Designing an antibody Fv against an aminotransferase domain

The target is the aminotransferase class I/classII large domain-containing protein from a Dehalococcoidia bacterium.

Target sequence: MMEKFRIRRKIVHEGLNSIEGIDCRLPLGAFYAFPNISGTGLTSSEFAGKAFDEYGVALLSGTAFGKYGDNYIRISFANSEDNLSLAIDRLSKMIKDLH

Starting heavy (HC) and light (LC) chains, each numbered sequentially: VH: QVQLQQSGPGLVKPSGTLSLTCAVSGASISDGIPWSWVRQSPGRGLEWIGGIAGGGEPAYSPSLKSRVTMSVDQPKNQFSLHLTSVTAADTAVYYCARFGLGFDYWGQGTLVTVSS VL: DIQLTQSPSSLSVSVGDRVTITCRASQAIYYELAWYQQKPGKAPKLLLYAAAFLQSGVPSRFSGSGSGTDFTLTISSLQPEDFATYYCQHSIYGIFFGGGTKVEIK

Computed backbone of the complex, before any changes:
Amino acid sequence: MMEKFRIRRKIVHEGLNSIEGIDCRLPLGAFYAFPNISGTGLTSSEFAGKAFDEYGVALLSGTAFGKYGDNYIRISFANSEDNLSLAIDRLSKMIKDLH
Amino acid sequence: QVQLQQSGPGLVKPSGTLSLTCAVSGASISDGIPWSWVRQSPGRGLEWIGGIAGGGEPAYSPSLKSRVTMSVDQPKNQFSLHLTSVTAADTAVYYCARFGLGFDYWGQGTLVTVSS
Amino acid sequence: DIQLTQSPSSLSVSVGDRVTITCRASQAIYYELAWYQQKPGKAPKLLLYAAAFLQSGVPSRFSGSGSGTDFTLTISSLQPEDFATYYCQHSIYGIFFGGGTKVEIK
Repeated sequence: MMEKFRIRRKIVHEGLNSIEGIDCRLPLGAFYAFPNISGTGLTSSEFAGKAFDEYGVALLSGTAFGKYGDNYIRISFANSEDNLSLAIDRLSKMIKDLH
Repeated sequence: QVQLQQSGPGLVKPSGTLSLTCAVSGASISDGIPWSWVRQSPGRGLEWIGGIAGGGEPAYSPSLKSRVTMSVDQPKNQFSLHLTSVTAADTAVYYCARFGLGFDYWGQGTLVTVSS
Repeated sequence: DIQLTQSPSSLSVSVGDRVTITCRASQAIYYELAWYQQKPGKAPKLLLYAAAFLQSGVPSRFSGSGSGTDFTLTISSLQPEDFATYYCQHSIYGIFFGGGTKVEIK
């Protein structure tokens, strides 16, 4: 139980930070993370929409508080290790395809 | 383990200022997760008032922006709501809440009545 | 601003019934929808986030579906503690709640 959480956290934290333009703090005890995606050149809504529509990755935008959240997305760990790794791979491909 | 405890007066005169405080235990208000005020009334339902974003910036509902301010008392681990120029339309139950992937922790609620 | 319309506004049901509540957004909100349960005199309680993900501690009889504009909360077999009002909420460039659906004993 705790071991699976630690593995999922590592996959998400290290995976997101390996992607150009994404900076993710280590998640603090919750089943979710709030990476900064400002370095990608996309707004939060553009990132979330493109991830879903074109790469099949469902994640939440940071736009609840208006434009202050345009640099962030919200990601849940509530998924299998394989699915989290696949999502990271798809997001990496998405960012590479922008260039 | 996260608990939100509200305090403040439940009766406010018209044209006065509504002031409420939310004391947080089990988490730091500076932890990067947004903290909000939400109100509920029979005529308006649940309505987001505003919040403190993860970086400490306030954000306010456009419909209330001209009358609302929020503040943080970091040493006391508290955040507060001030709503000015109140009318009977501001009578509601006011909640503080934390916004993670949704509003996962809520205060107990405070009924504020605007009446002379 | 993206409006949320819940239906029905109320329903009368019996313990054991399957309950379905809908929430419709006036524009696409992807998966950015949460569901809450509220009992009289209490704060709302988060049931689901991101349309279909159960919050910790929520019984598996609660499920959510939908994406885009049309969303559904389902209670597979209603229990006595499930009589309450249910709200949907989206978080796209602002925070907005539906009008609520009151689930009452028949």

Every structure and change in binding described here is computed, not measured.

1. Problem: HC Phe99 packs on target Ala64, Phe65 and Arg74, and HC Gly102 grazes Arg74. LC Tyr49 hydrogen-bonds to target Ser76, and LC Tyr93 to Thr63 and Asp70. What follows from HC F99L and G102S with LC Y49K and Y93Q? Solution: The variant ranks far worse than the start, which remains the working design. No reliable pose emerges. Losing so much aromatic surface may be costly, but no swap is isolated.

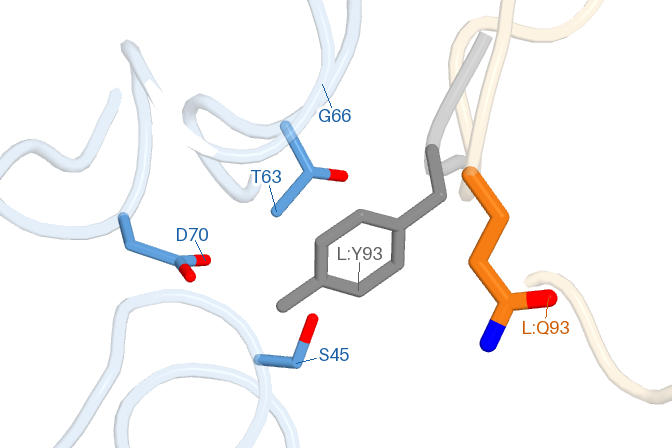
LC Y93Q overlaid on the earlier pose near target Thr63 and Asp70, with the old side chain gray, the new orange and target residues blue. These views use one predicted model apiece and draw its polar contacts as dashes; a bond that most other predictions lack is treated as absent in the text.

2. Problem: LC Tyr49 bonds to target Ser76, while LC Ser91 bonds to Thr63, Ala64 and Arg74. How do LC Y49H and S91R fare? Solution: Predicted affinity falls sharply, and the pose is uncertain. A long cation beside target Arg74 plausibly brings crowding and repulsion.

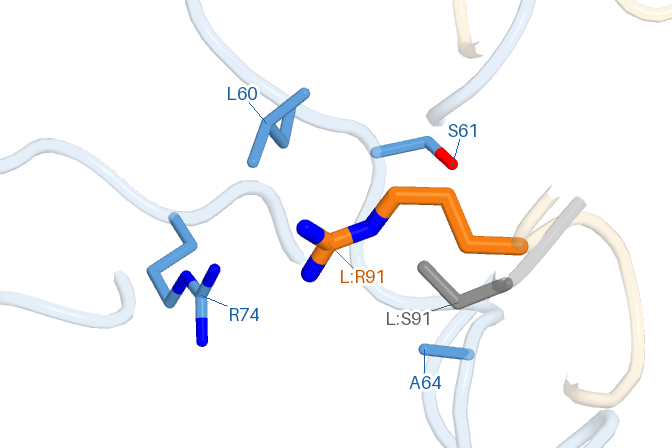
LC S91R with target Ser61, Ala64 and Arg74.

3. Problem: HC Ile33 touches target Tyr32, HC Pro58 has no steady contact, and HC Leu101 packs on Tyr32, Leu60, Arg74 and Ser76. LC Glu32 bonds to target Ser61 and forms a salt bridge with Arg74. What about HC I33D, P58G and L101I with LC E32N? Solution: This ranks far worse, without a dependable pose. Neutral asparagine cannot keep the salt bridge, one likely cost among several.

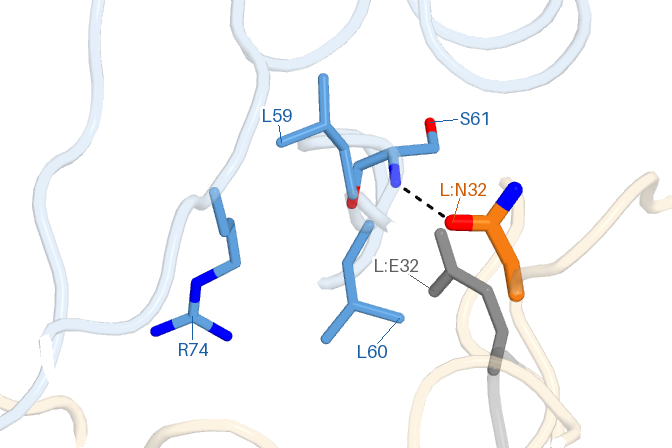
LC E32N with target Leu60, Ser61 and Arg74.

4. Problem: LC Ser91 and Gly94 both make backbone hydrogen bonds to target Thr63 and Ala64, and Ser91 also bonds to Arg74. What do LC S91K and G94A do? Solution: The variant is predicted to bind much more weakly and cannot be placed confidently. Lysine may repel target Arg74, and alanine may strain a turn suited to glycine.

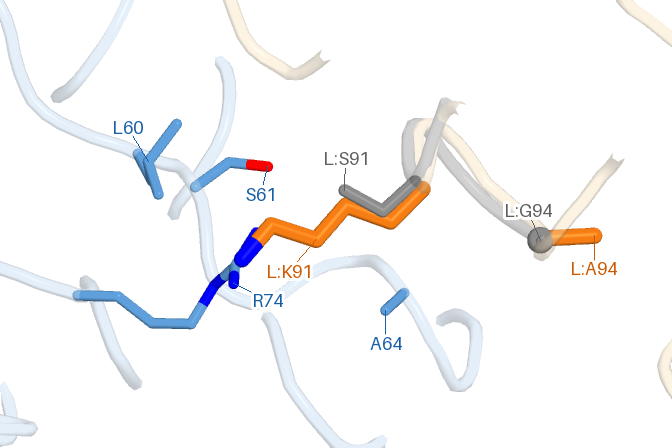
LC S91K and G94A overlaid on the earlier pose near target Ala64 and Arg74.

5. Problem: HC Ile33 and Leu101 share target Tyr32, HC Pro58 lacks steady contact, and LC Tyr31 packs on target Phe52. How do HC I33S, P58A and L101Y with LC Y31A compare? Solution: They rank worse, with no trustworthy pose. The smaller residues may surrender packing, while tyrosine may crowd the leucine's site.

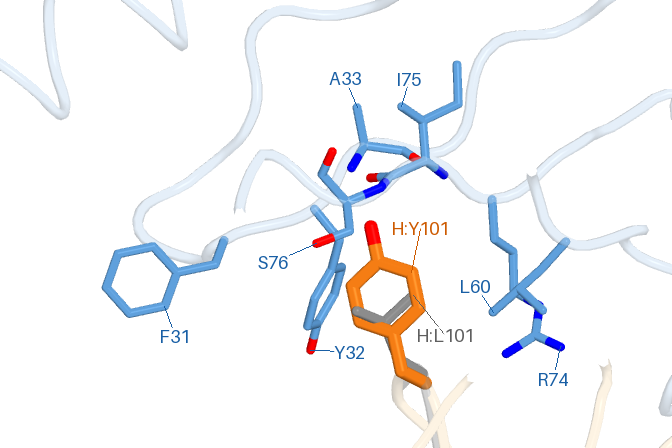
HC L101Y overlaid on the earlier pose near target Tyr32, Leu60 and Arg74.

6. Problem: Neither HC Phe103 nor LC Ala52 touches the target steadily. What is the effect of HC F103L and LC A52S? Solution: Predicted affinity falls and the pose becomes unreliable. Contacts do not explain this, though HC Phe103 may support its loop from within.

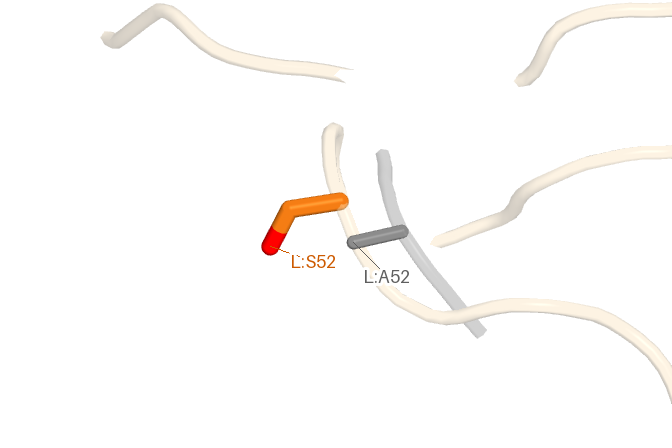
LC A52S, with no target residue close enough to draw.

7. Problem: LC Tyr31 packs on target Phe52, and LC Ile92 only brushes Ser61 and Thr63. What happens with LC Y31I and I92Y? Solution: The pair ranks better and becomes the working design. LC Ile31 packs on target Leu60 and LC Tyr92 on Ser45. LC Tyr30 gains packing and a hydrogen bond at target Ala48, although LC Tyr93 loses Asp70. The redistributed bulk probably fits this edge better.

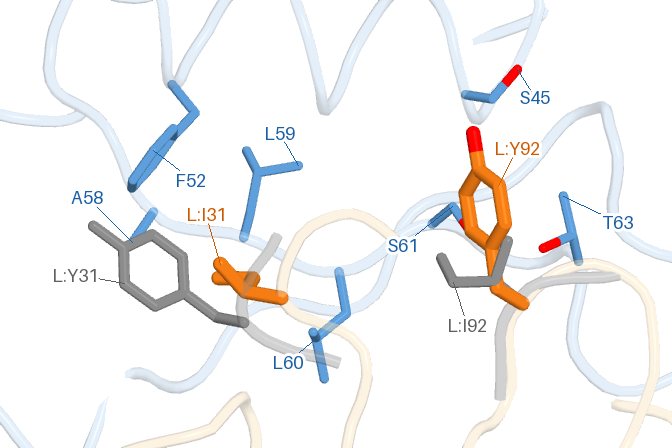
LC Y31I and I92Y with target Ser45, Phe52 and Leu60.

8. Problem: The HC Gly100 backbone bonds to target Arg74, and LC Tyr93 packs on and bonds to Ser45 and Thr63. How do HC G100W and LC Y93T fare? Solution: Predicted affinity drops steeply, leaving no credible pose. Tryptophan may not fit where the backbone approaches the target so closely.

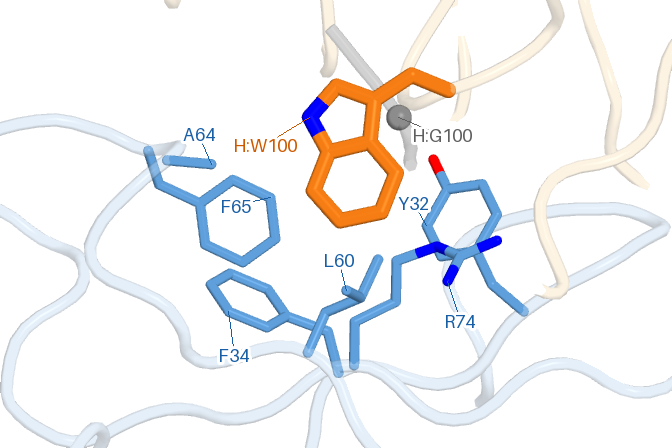
HC G100W with target Tyr32, Phe34 and Arg74.

9. Problem: HC Ile33 packs on target Pro27 and Tyr32, and LC Tyr93 on Ser45 and Thr63. What about HC I33F with LC Y93S? Solution: The variant is predicted to bind more weakly. HC Phe33 keeps only target Tyr32, and LC Ser93 only a backbone bond to Thr63. LC Ser91 and Gly94 also lose backbone bonds, suggesting a loosened loop.

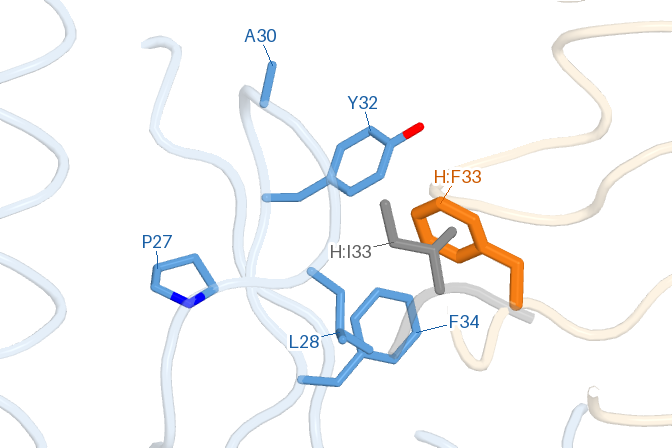
HC I33F with target Pro27, Tyr32 and Phe34.

10. Problem: HC Gly32 skims target Arg25 and Phe34, and the HC Gly55 backbone bonds to Tyr68. What do HC G32T and G55A bring? Solution: They rank worse. HC Thr32 gains no real packing, HC Ala55 loses target Tyr68, and HC Arg98 loses its bond to Tyr32. Glycine at HC 55 may permit a backbone shape that alanine disfavors.

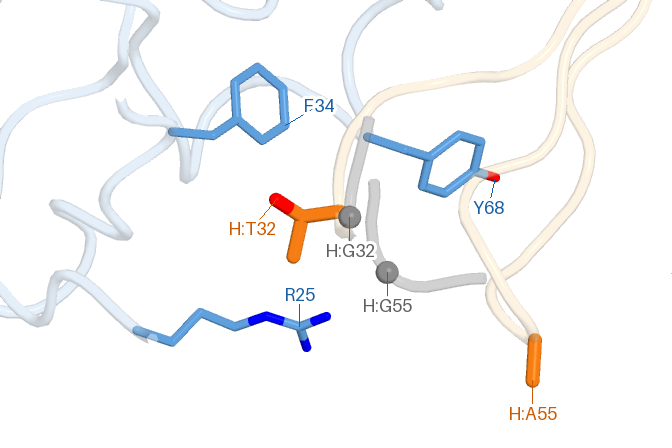
HC G32T and G55A with target Arg25, Phe34 and Tyr68.

11. Problem: HC Phe99, HC Gly100 and LC Ser91 all contact target Arg74, while LC Tyr93 holds Ser45 and Thr63. What follows from HC F99W and G100Q with LC S91E and Y93Q? Solution: This ranks far worse, and its pose is unresolved. Glutamate could complement target Arg74 in charge, but these larger side chains together probably overfill the space.

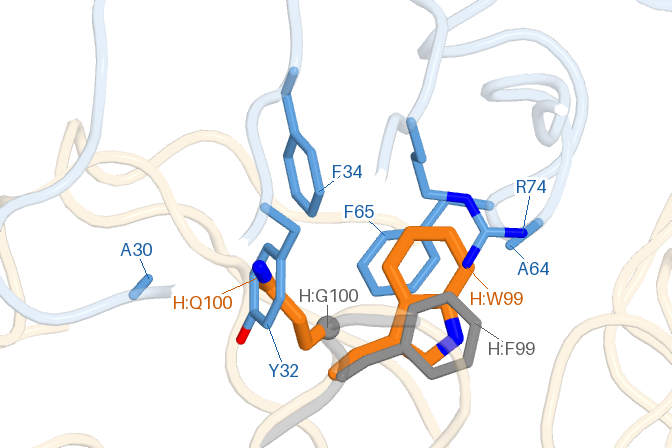
HC F99W and G100Q overlaid on the earlier pose near target Ala64, Phe65 and Arg74.

12. Problem: HC Ser36 and Gly54 graze target Phe65 and Tyr68, respectively. LC Tyr30 packs on target Ala48 and Phe52 and bonds to the Ala48 and Leu59 backbone, while LC Ser91 bonds to Ala64 and Arg74. How do HC S36K and G54I with LC Y30L and S91P compare? Solution: Predicted affinity falls greatly, with no convincing pose. Leucine lacks tyrosine's hydroxyl and proline constrains the backbone, but blame cannot be apportioned.

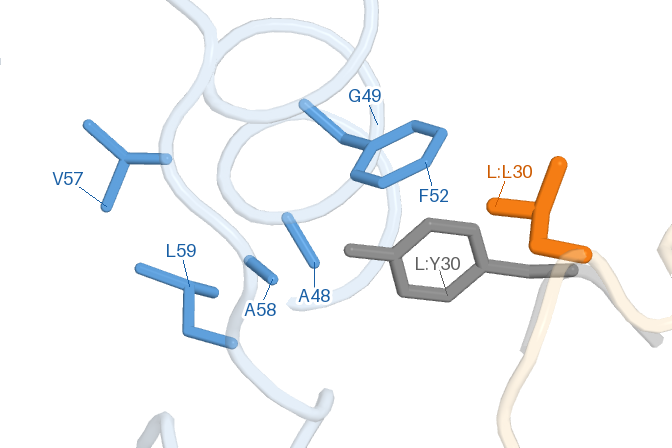
LC Y30L overlaid on the earlier pose near target Ala48, Phe52 and Leu59.

13. Problem: HC Gly32 skims target Arg25 and Phe34, and HC Ile33 packs on Pro27 and Tyr32. LC Ser91 bonds to target Ala64 and Arg74, and LC Tyr93 to Ser45 and Thr63. What happens with HC G32L and I33P plus LC S91G and Y93K? Solution: The variant is predicted to bind more tightly and is carried forward. HC Leu32 packs on target Phe34, HC Pro33 keeps Tyr32, and HC Phe99 regains Phe65. LC Gly91 and Lys93 retain backbone bonds to target Ala64 and Thr63, respectively. New hydrophobic packing may outweigh the lost side-chain bonds.

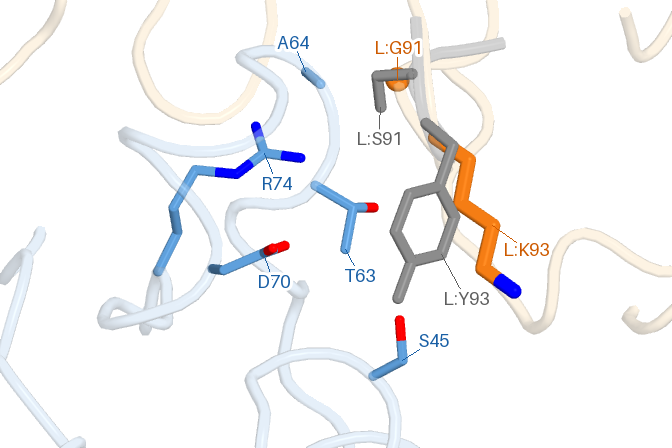
LC Y93K and S91G with target Thr63, Ala64 and Arg74.

14. Problem: HC Pro34 packs on target Phe34, Phe65 and Tyr68, while HC Gly56 has no steady contact. What do HC P34A and G56E do? Solution: Predicted affinity rises, so both join the working design. HC Ala34 keeps target Phe65, HC Glu56 packs on Tyr68, and HC Ala53 gains Phe65. HC Trp48, Glu57 and Ala59 lose their contacts, so the loops seem to reseat on the aromatic patch.

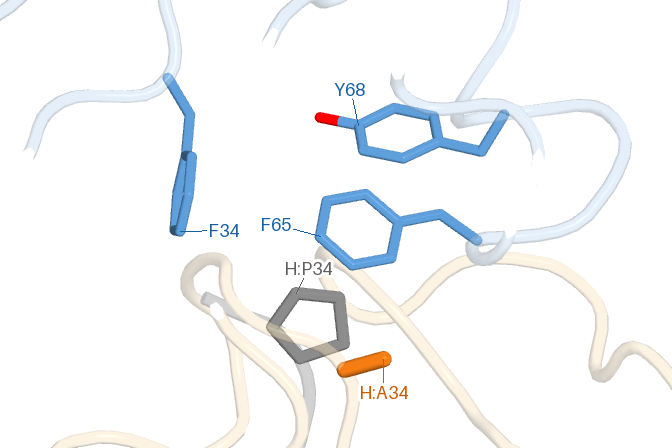
HC P34A with target Phe34, Phe65 and Tyr68.

15. Problem: HC Leu32 packs on target Phe34, Phe65, Tyr68 and Tyr72, and HC Glu56 on Tyr68. HC Gly100 bonds to target Arg74, and HC Leu101 lies against Tyr32, Leu60, Arg74 and Ser76. What about HC L32Y, E56S, G100S and L101F? Solution: The set ranks worse. HC Ser100 adds target Tyr32 and HC Phe101 adds Ile75, but HC Tyr32 keeps only Phe34 and HC Ser56 scarcely reaches Tyr68. LC Tyr49 loses target Ser76 and LC Tyr30 its Asp53 bond, perhaps because the added bulk shifts the light chain.

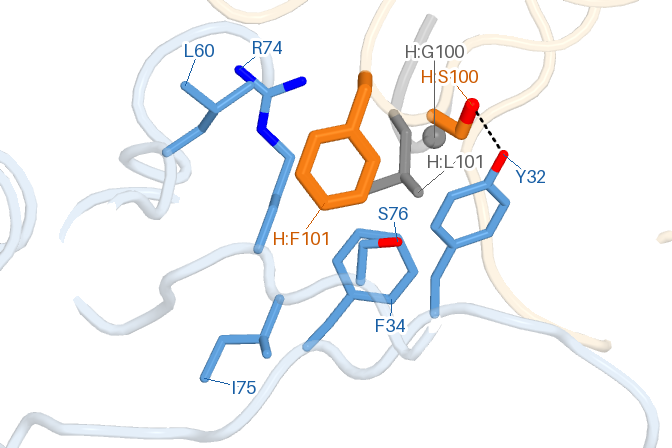
HC L101F and G100S with target Tyr32, Arg74, Ile75 and Ser76.

16. Problem: HC Phe103 has no steady contact, and LC Ile95 packs on target Ala64. How do HC F103L and LC I95V fare? Solution: Predicted affinity falls. LC Val95 keeps target Ala64 and HC Leu103 stays off the target. HC Phe99 loses target Phe65 and Arg74, though HC Ala53 and Glu57 gain backbone bonds. Together with trial 6, this suggests an indirect role for HC Phe103, but neither trial isolates it.

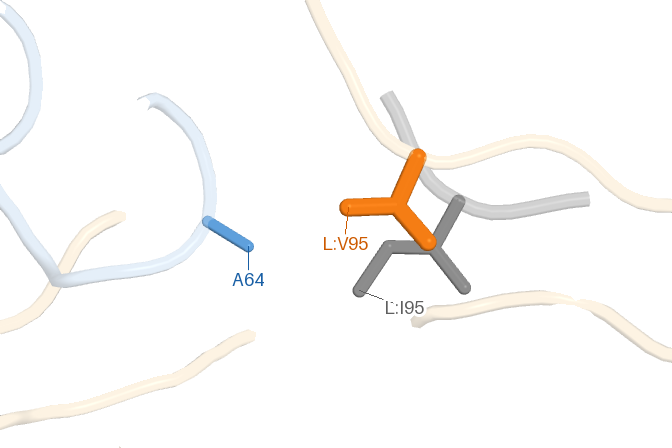
LC I95V with target Ala64.

17. Problem: HC Glu56 packs on target Tyr68, LC Gly91 and Tyr92 now only brush the region around Ser61 and Thr63, and LC Lys93 holds Thr63. What follows from HC E56G with LC G91S, Y92F and K93R? Solution: The variant is predicted to bind far more weakly. LC Ser91 bonds to target Arg74, LC Phe92 packs on Ser45, and LC Arg93 keeps Thr63. However, HC Gly56 loses target Tyr68, HC Leu32 loses Tyr72, and LC Tyr30 loses Phe52 and its Asp53 bond. These losses may outweigh the gains, though they hardly explain so large a fall.

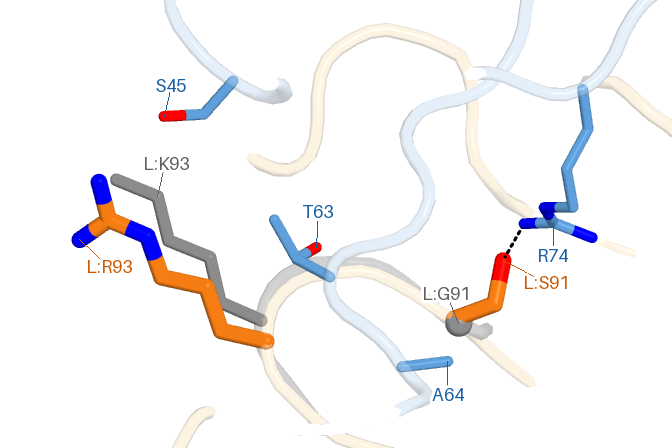
LC K93R and G91S with target Thr63, Ala64 and Arg74.

The best design is that of trial 14, which ranks far better than the start and has a confidently predicted interface. It carries HC G32L, I33P, P34A and G56E with LC Y31I, S91G, I92Y and Y93K.

Final sequences: VH: QVQLQQSGPGLVKPSGTLSLTCAVSGASISDLPAWSWVRQSPGRGLEWIGGIAGGEEPAYSPSLKSRVTMSVDQPKNQFSLHLTSVTAADTAVYYCARFGLGFDYWGQGTLVTVSS VL: DIQLTQSPSSLSVSVGDRVTITCRASQAIYIELAWYQQKPGKAPKLLLYAAAFLQSGVPSRFSGSGSGTDFTLTISSLQPEDFATYYCQHGYKGIFFGGGTKVEIK

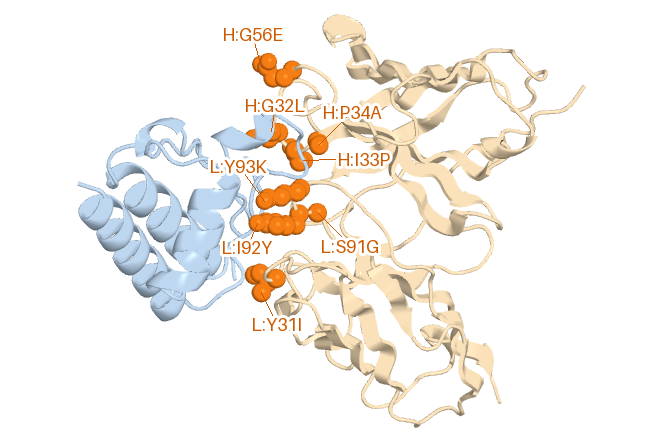
The final complex, with the target pale blue, the binder pale orange and side chains that differ from the start as orange spheres.

The predictions favor surrounding target Arg74 with an acid at LC 32, the backbone of HC Gly100, an aromatic ring at HC 99 and leucine at HC 101. On the target's aromatic patch of Phe34, Phe65 and Tyr68, they favor compact nonpolar residues at HC 32 to 34 and a side chain at HC 56 long enough to reach Tyr68. Tyrosines at LC 30 and 49 supply packing and hydrogen bonds at target Asp53 and Ser76, while isoleucines at LC 31 and 95 cover Ala58 and Ala64. Target Thr63 takes a backbone bond from LC 93, where tyrosine and lysine both serve.

Since swaps always come in groups, the cautions are inferences. The predictions favor keeping glycine or serine at LC 91 and avoiding charge or proline there. They also argue against bulk at HC 100, larger rings at HC 101, losing the acid at LC 32 and shrinking HC Phe103.